# Nanobody replacements against a Pseudomonas furukawaii ABM domain-containing protein

## The starting interface

The starting design was a 117-residue nanobody set against helices of an ABM domain-containing protein from Pseudomonas furukawaii. All structures and changes in binding were computed, and none was measured.

Target: MARFRVRAEYLEELLLLLAELAERSRQEPGCLEYGYYQSVDDPLAFSSFESWRTPADEVAHWQATHVRQALVRVAPMLHAAPEIVRAARIA

Starting design: QVQLQESGGGLVQPGGSLRLSCAASGSLSDSTAMGWYRQAPGKQRELVAAITSGGRTNYADSVKGRFTISRDNAKNTVYLQMNSLKPEDTAVYYCTASDLDYGESYWGQGTQVTVSS

In silico complex, binder last:
């Protein structure tokens, strides 16, 4: 999971970028779920929800060229670096 | 260099229909989302509709059921079918594309849509 806030002037550019990043990420080997969510309380706040078959598939995702290039584009659009939380399913 | 060119705008009566087209010149990757924004005088620009490379669509609530976005990947063209037009739909409509692989965003110059009696 990632949580981040976008600077207001980049919101329009970010929306299509995230939509296509999710589309491409869903095609990766081992991707079970991948989505971006906009907060209903703060339109500049976003979260990702991701599920991977194995930890190796998640590592491959973060090393993928399309993810690394997207992160470079997104970094100046954000107020701060995204908060990353990794968790195992228990329920 | 990619350039987006809108067409199909114009003057139409309330309840009428228009179809906007936006063609990309140059090379877009297969990982490109395309969409439409609009800006009415004195208002902030707002998302109208978007479509991903895989065909997933998203619409503003104000246009759901009236507007349909579609794309022709072979022509690198996105369309916006606008039905049941209202005076509130009057705006400049901008085509946009976000190319994930080439790392670029593109905007058209806009096309005027006017809905008036």
């Amino acid at each position: 999971m990632a949580r981040f806030r976008v600077r207001a002037e980049y919101l329009e550019e970010l929306l299509l970028l995230l939509a296509e990043l999710a589309e491409r990420s869903r095609q990766e080997p081992g991707c079970l779920e991948y989505g971006y969510y906009q907060s209903v309380d703060d339109p500049l706040a976003f979260s990702s929800f991701e599920s991977w078959r194995t930890p190796a598939d998640e590592v491959a995702h973060w090393q993928a060229t399309h993810v690394r290039q997207a992160l470079v584009r997104v970094a100046p659009m954000l107020h701060a670096a995204p908060e990353i939380v990794r968790a195992a399913r228990i329920a | 260099q990619v350039q987006l060119q809108e067409s199909g705008g114009g003057l139409v009566q309330p309840g009428g229909s228009l179809r906007l087209s936006c063609a990309a010149s140059g090379s877009l990757s297969d990982s490109t989302a395309m969409g439409w924004y609009r800006q009415a005088p004195g208002k902030q620009r707002e998302l109208v509709a978007a479509i991903t490379s895989g065909g997933r669509t998203n619409y503003a609530d104000s246009v759901k059921g009236r507007f349909t976005i579609s794309r022709d990947n072979a022509k690198n063209t996105v369309y916006l079918q606008m039905n049941s037009l209202k005076p509130e739909d009057t705006a400049v409509y901008y085509c946009t594309a976000s190319d994930l692989d080439y790392g670029e965003s593109y905007w058209g110059q806009g096309t005027q849509v006017t809905v008036s009696s």

Numbering is sequential along each chain, with no antibody scheme applied. The binder's CDR1 met target E20 and R24, CDR2 reached from L16 to R26, and the framework held E12 and L15. CDR3 lay across target L16, L21 and R24 and hydrogen-bonded to E13 and R73. Every replacement below is in the binder and was judged against the best design so far.

## CDR3 and CDR1

Round 1 made S98G+G103L+E104Q in CDR3. S98 had rested on target L16 and hydrogen-bonded to R73, which G103 bound through its backbone and E104 grazed. Binding was predicted to be impaired. L103 settled against target Q69, A70 and R73, but G98 and Q104 made only glancing contact. Hydrogen bonds to target E13, E20 and R73 were lost, perhaps outweighing the leucine's packing.

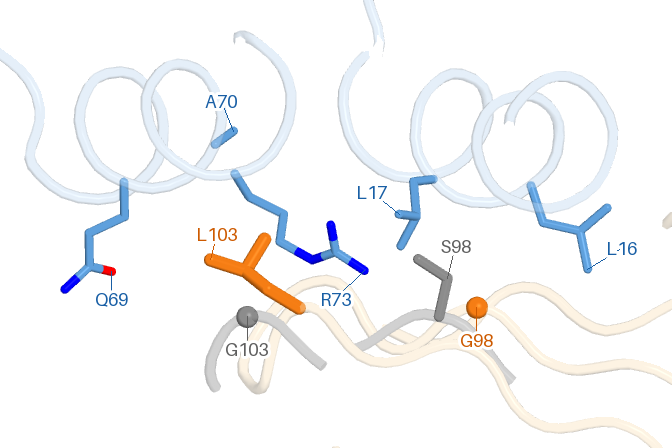
G103L and S98G are shown with target L16, L17, Q69, A70 and R73, with old side chains gray, new ones orange and target residues blue. The close-ups each come from a single predicted structure, whose polar contacts are dashed; the description keeps to bonds found in a majority of the models.

Round 2 combined A33S+S98T+D101V. A33 had lain against target L16 and E20, S98 had met L16 and R73, and D101 had formed a salt bridge with R24. The variant was flagged as probably far looser and could not be placed reliably. Losing the charge pair may have contributed.

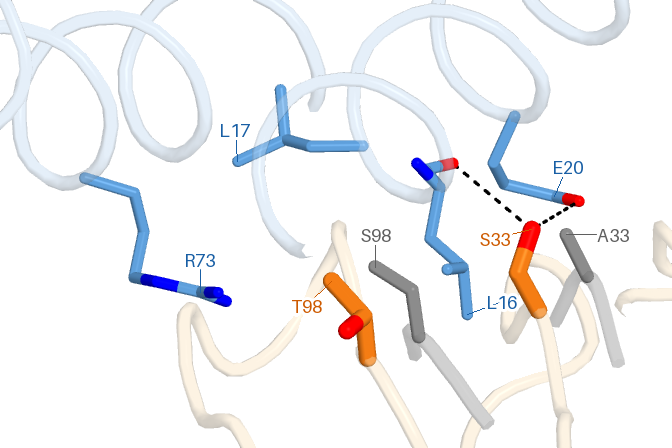
S98T and A33S are shown with target L16, L17, E20 and R73.

Round 3 tried S31V+S98Y, replacing serines that had hydrogen-bonded to target R24 and R73, respectively. Recognition of the target was expected to deteriorate. Y98 covered target E13, L16 and L17, while V31 touched only E20. Both serine bonds disappeared, as did those of binder D99 and S105, a polar loss the ring apparently did not offset.

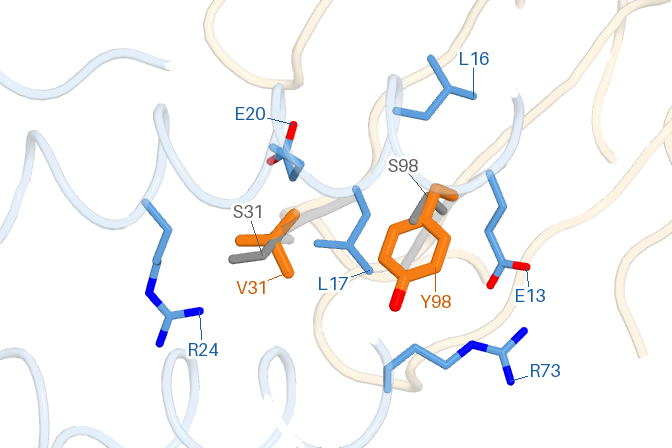
S98Y and S31V are shown with target E13, L16, L17, E20, R24 and R73.

## The loops around target L16 and E20

Round 4 introduced T52K+T96H+S98G. In CDR2, T52 had touched target A19 and hydrogen-bonded to E23, while T96 and S98 had lain on L16. Much weaker binding was computed, and no dependable complex emerged. Lysine could in principle pair with E23, but it and histidine may have been too large for the threonine sites.

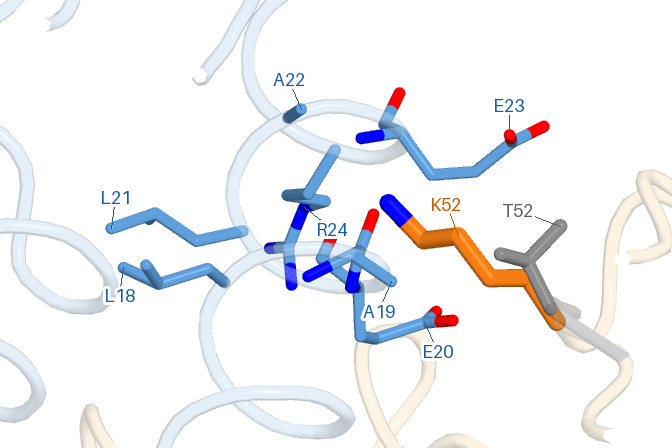
T52K, laid onto the earlier design's pose, is shown with target A19, E20 and E23.

Round 5 made S98F+Y102K. S98 had contacted target L16 and R73, whereas Y102 had no lasting partner. Binding was predicted to improve, and both replacements were carried forward. F98 spread over target E13, L16, L17 and R73, although some nearby contacts lapsed. K102 stayed clear of the target, so burial of the leucines by the ring was the likelier cause, though it was not tested alone.

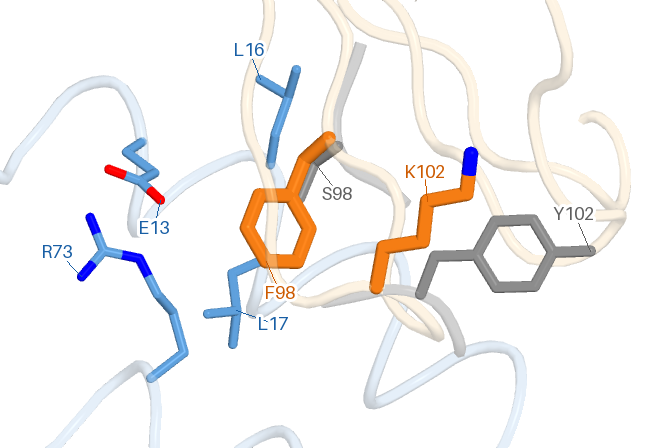
S98F and Y102K are shown with target E13, L16, L17 and R73.

Round 6 paired T32F+F98W. The backbone of T32 had bonded to target E20, and F98 had covered the patch around L16 and L17. The pair was flagged as probably much looser than the best design so far. Its position on the target was uncertain, and either larger side chain might have crowded the interface.

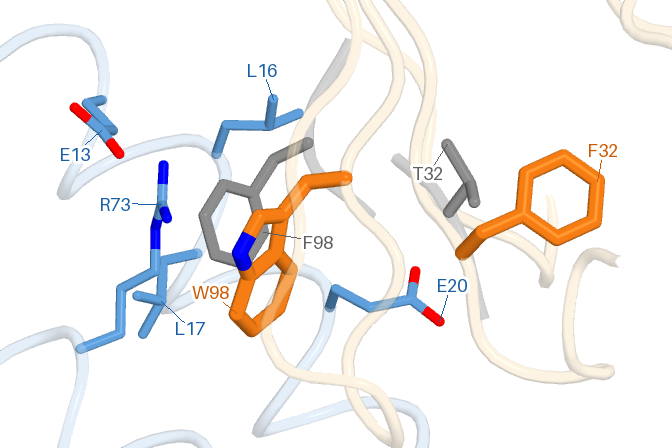
F98W and T32F are shown with target E13, L16, L17, E20 and R73.

Round 7 tested S53V+R56V in CDR2. S53 had bonded to target E20 through backbone and side chain, and R56 had leaned on the like-charged R26. Recognition was expected to deteriorate sharply, and no trustworthy arrangement was found. Any relief of repulsion was perhaps outweighed by removing a hydroxyl from beside E20.

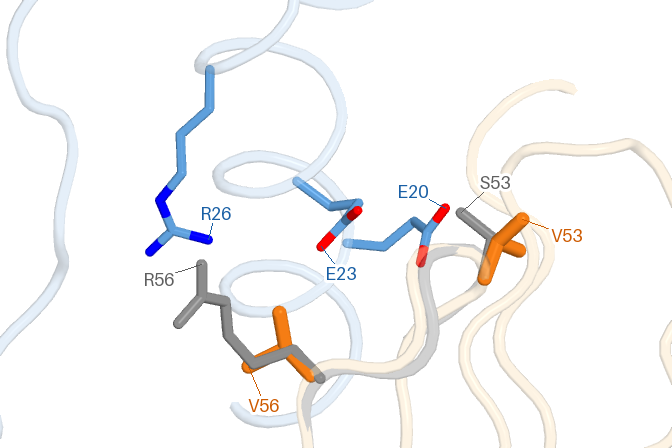
S53V and R56V, laid onto the earlier design's pose, are shown with target E20, E23 and R26.

Round 8 made T32I+G35R in CDR1, where T32 had offered its backbone to target E20 and G35 had skimmed L16. The computation gave far weaker binding, without a settled complex. A long, charged arginine plausibly had no room beside the leucine.

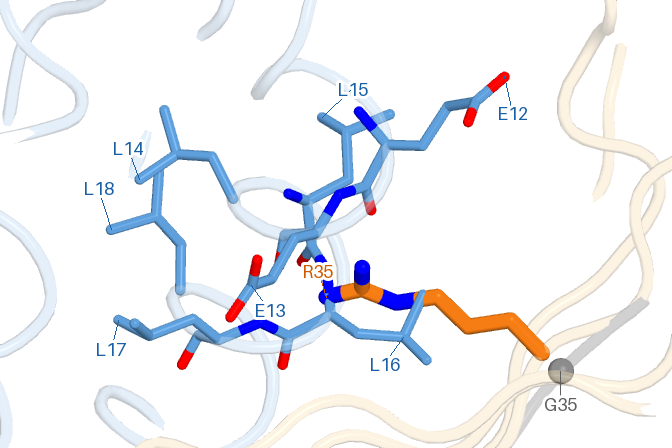
G35R, laid onto the earlier design's pose, is shown with target residues E12 through L18.

Round 9 combined G54N+L100G. G54 had brushed target E23, and L100 had rested against E20 and R24. Binding was predicted to be severely impaired, with the binder's placement unresolved. Glycine at 100 probably gave up useful packing and loosened CDR3.

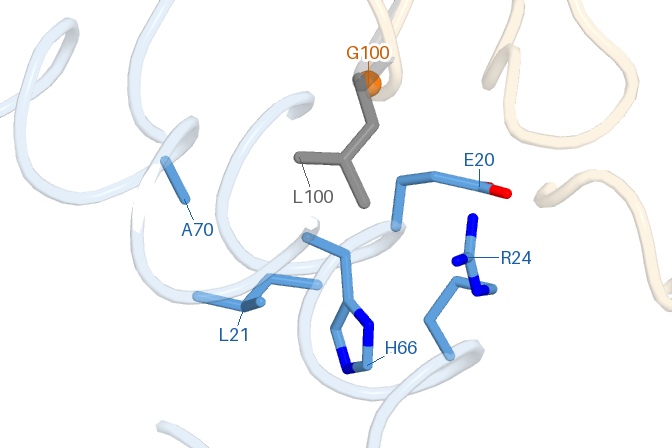
L100G, laid onto the earlier design's pose, is shown with target E20, L21 and R24.

Round 10 introduced A50E+T96S at target L16, which A50 had grazed and T96 had pressed against. The variant was flagged as probably far looser and yielded no credible complex. A carboxylate and the loss of a methyl group would both be expected to suit this nonpolar surface poorly.

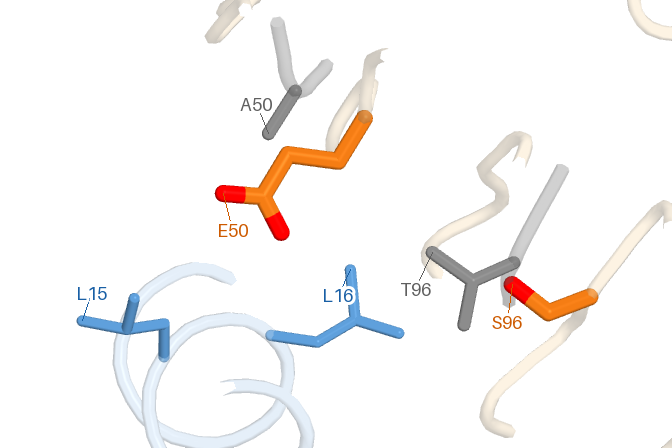
A50E and T96S are shown with target L15 and L16.

Round 11 tried T52R+F98W. T52 had met target A19 and E23, and F98 had met E13, L16, L17 and R73. Recognition was expected to decline steeply, and the binding geometry remained undetermined. Excess bulk was a possible cause, although tryptophan was never tried without another enlargement.

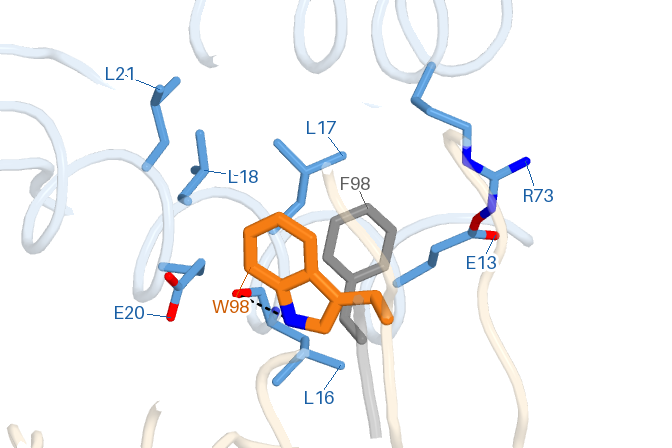
F98W is shown with target E13, L16, L17, E20 and R73.

## CDR3 between the target helices

Round 12 made F98Y+G103L. F98 had occupied the L16 and L17 patch, while G103 only skirted target R73. Tighter binding was computed, and the pair was kept. Y98 hydrogen-bonded to target E13, L103 lay against Q69 and R73, and binder L100 gained L17 and L21. Both replacements had appeared in variants predicted to be weaker (rounds 1 and 3), suggesting that their effect depended on the accompanying changes.

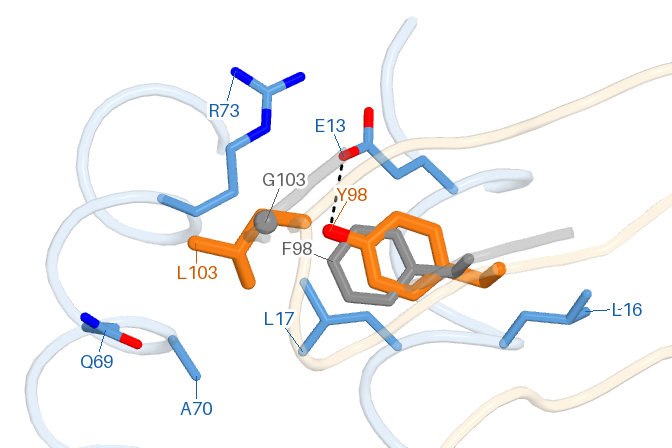
F98Y and G103L are shown with target E13, L16, L17, Q69, A70 and R73.

Round 13 paired S31N+T96R. S31 had touched target E20 and bonded to R24, and T96 now only brushed L16. Binding was predicted to be greatly impaired, and the model offered no firm placement. As with histidine earlier, position 96 may not have accommodated a large side chain.

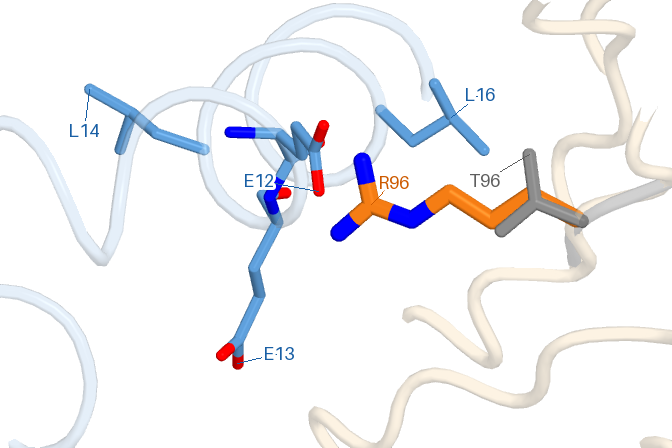
T96R, laid onto the earlier design's pose, is shown with target E12, E13, L14 and L16.

Round 14 tested T52D+Y98E. T52 had hydrogen-bonded to target E23, and Y98 had bonded to E13 while covering L16 and L17. The pair was flagged as probably much looser, with no convincing complex. Each new carboxylate would have faced a target glutamate, making repulsion a likely explanation.

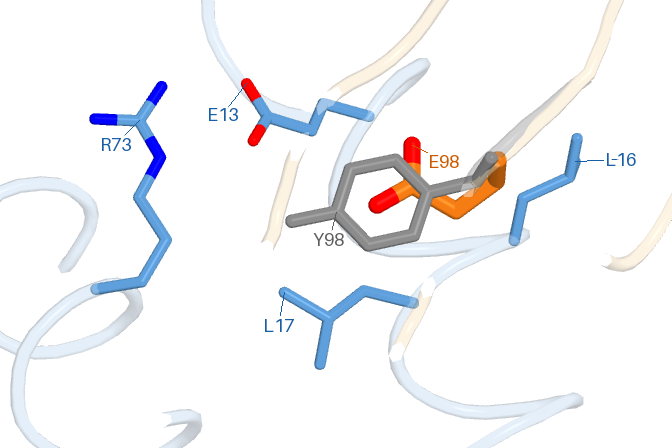
Y98E, laid onto the earlier design's pose, is shown with target E13, L16, L17 and R73.

## CDR2 and the R24 edge

Round 15 combined A50Y+N58R+Y98F. A50 had made slight contact with target L16, N58 had no stable partner, and Y98 had bonded to E13. Recognition was expected to improve, and all three were carried forward. Y50 lay across target L16 and A19, R58 hydrogen-bonded to Q38 on a strand, and F98 retained the ring's packing. The wider CDR2 footprint probably more than repaid the lost bond to E13.

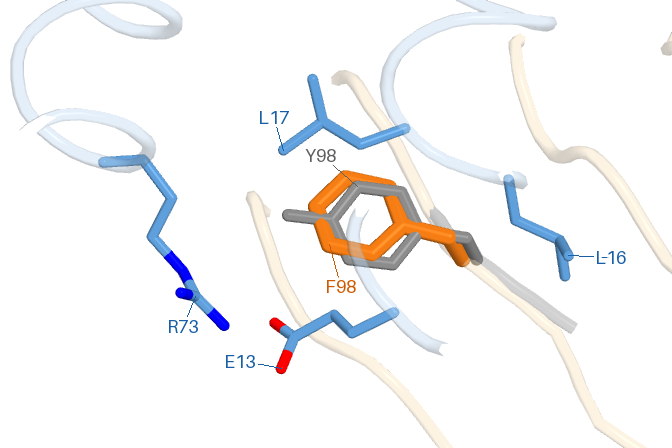
Y98F is shown with target E13, L16, L17 and R73.

Round 16 made S31M+S53T, at serines that had hydrogen-bonded to target R24 and E20, respectively. Weaker binding was computed. T53 preserved the bonds to E20, whereas M31 rested on E20 and R24 without hydrogen bonding. That loss, also seen with valine at 31, was the likelier cause.

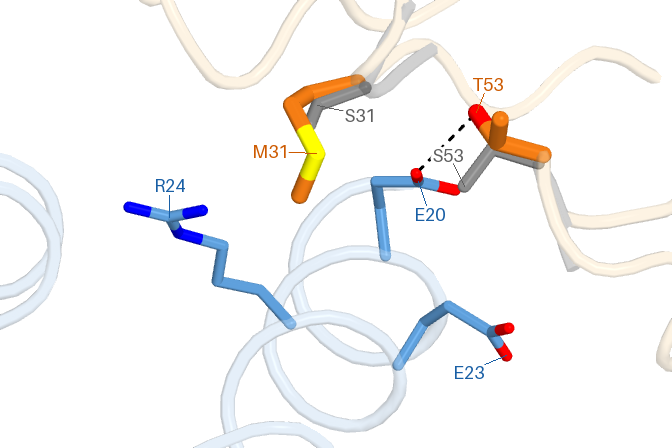
S31M and S53T are shown with target E20, E23 and R24.

Round 17 tried Y50A+D101S. Y50 had covered target L16 and A19, and D101 had paired with R24. Binding was predicted to be impaired. A50 scarcely reached L16 and S101 found no lasting partner, so lost packing, the lost salt bridge or both could have been responsible.

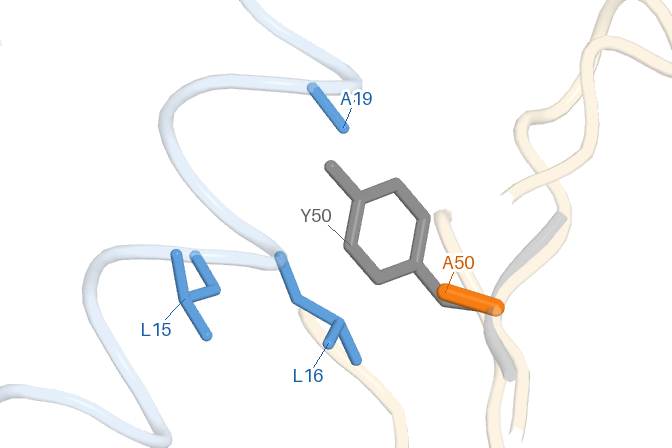
Y50A is shown with target L15, L16 and A19.

## The complete interface

The best design overall came from round 15 and carried A50Y+N58R+S98F+Y102K+G103L. It was predicted to bind far better than the starting design, with a confidently modelled interface.

Final design: QVQLQESGGGLVQPGGSLRLSCAASGSLSDSTAMGWYRQAPGKQRELVAYITSGGRTRYADSVKGRFTISRDNAKNTVYLQMNSLKPEDTAVYYCTAFDLDKLESYWGQGTQVTVSS

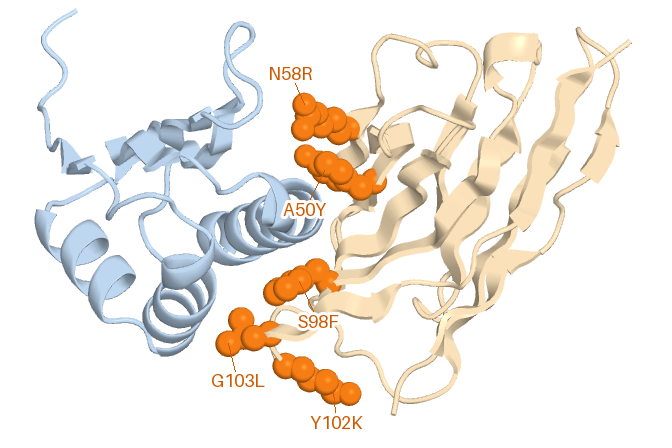
The whole final complex is shown with the target pale blue, the binder pale orange and the side chains that differ from the start as orange spheres.

The predictions favored covering target L16, L17 and A19 with aromatic rings: phenylalanine or tyrosine at binder position 98 and tyrosine at 50. They also favored leucines at 100 and 103, against target L21 and R73, and an arginine at 58 reaching Q38. Around this core, they favored keeping small polar partners for the target's charges: S31 and D101 for R24, S53 for E20 and T52 for E23. Framework Y37, R45 and W107 held target E12 but were never varied.

Because replacements always came in groups, the cautions are inferences. The predictions argued against bulk at binder positions 32, 35, 52 and 96, tryptophan at 98, glycine at 98 or 100, and new acidic residues facing the target's leucines and glutamates.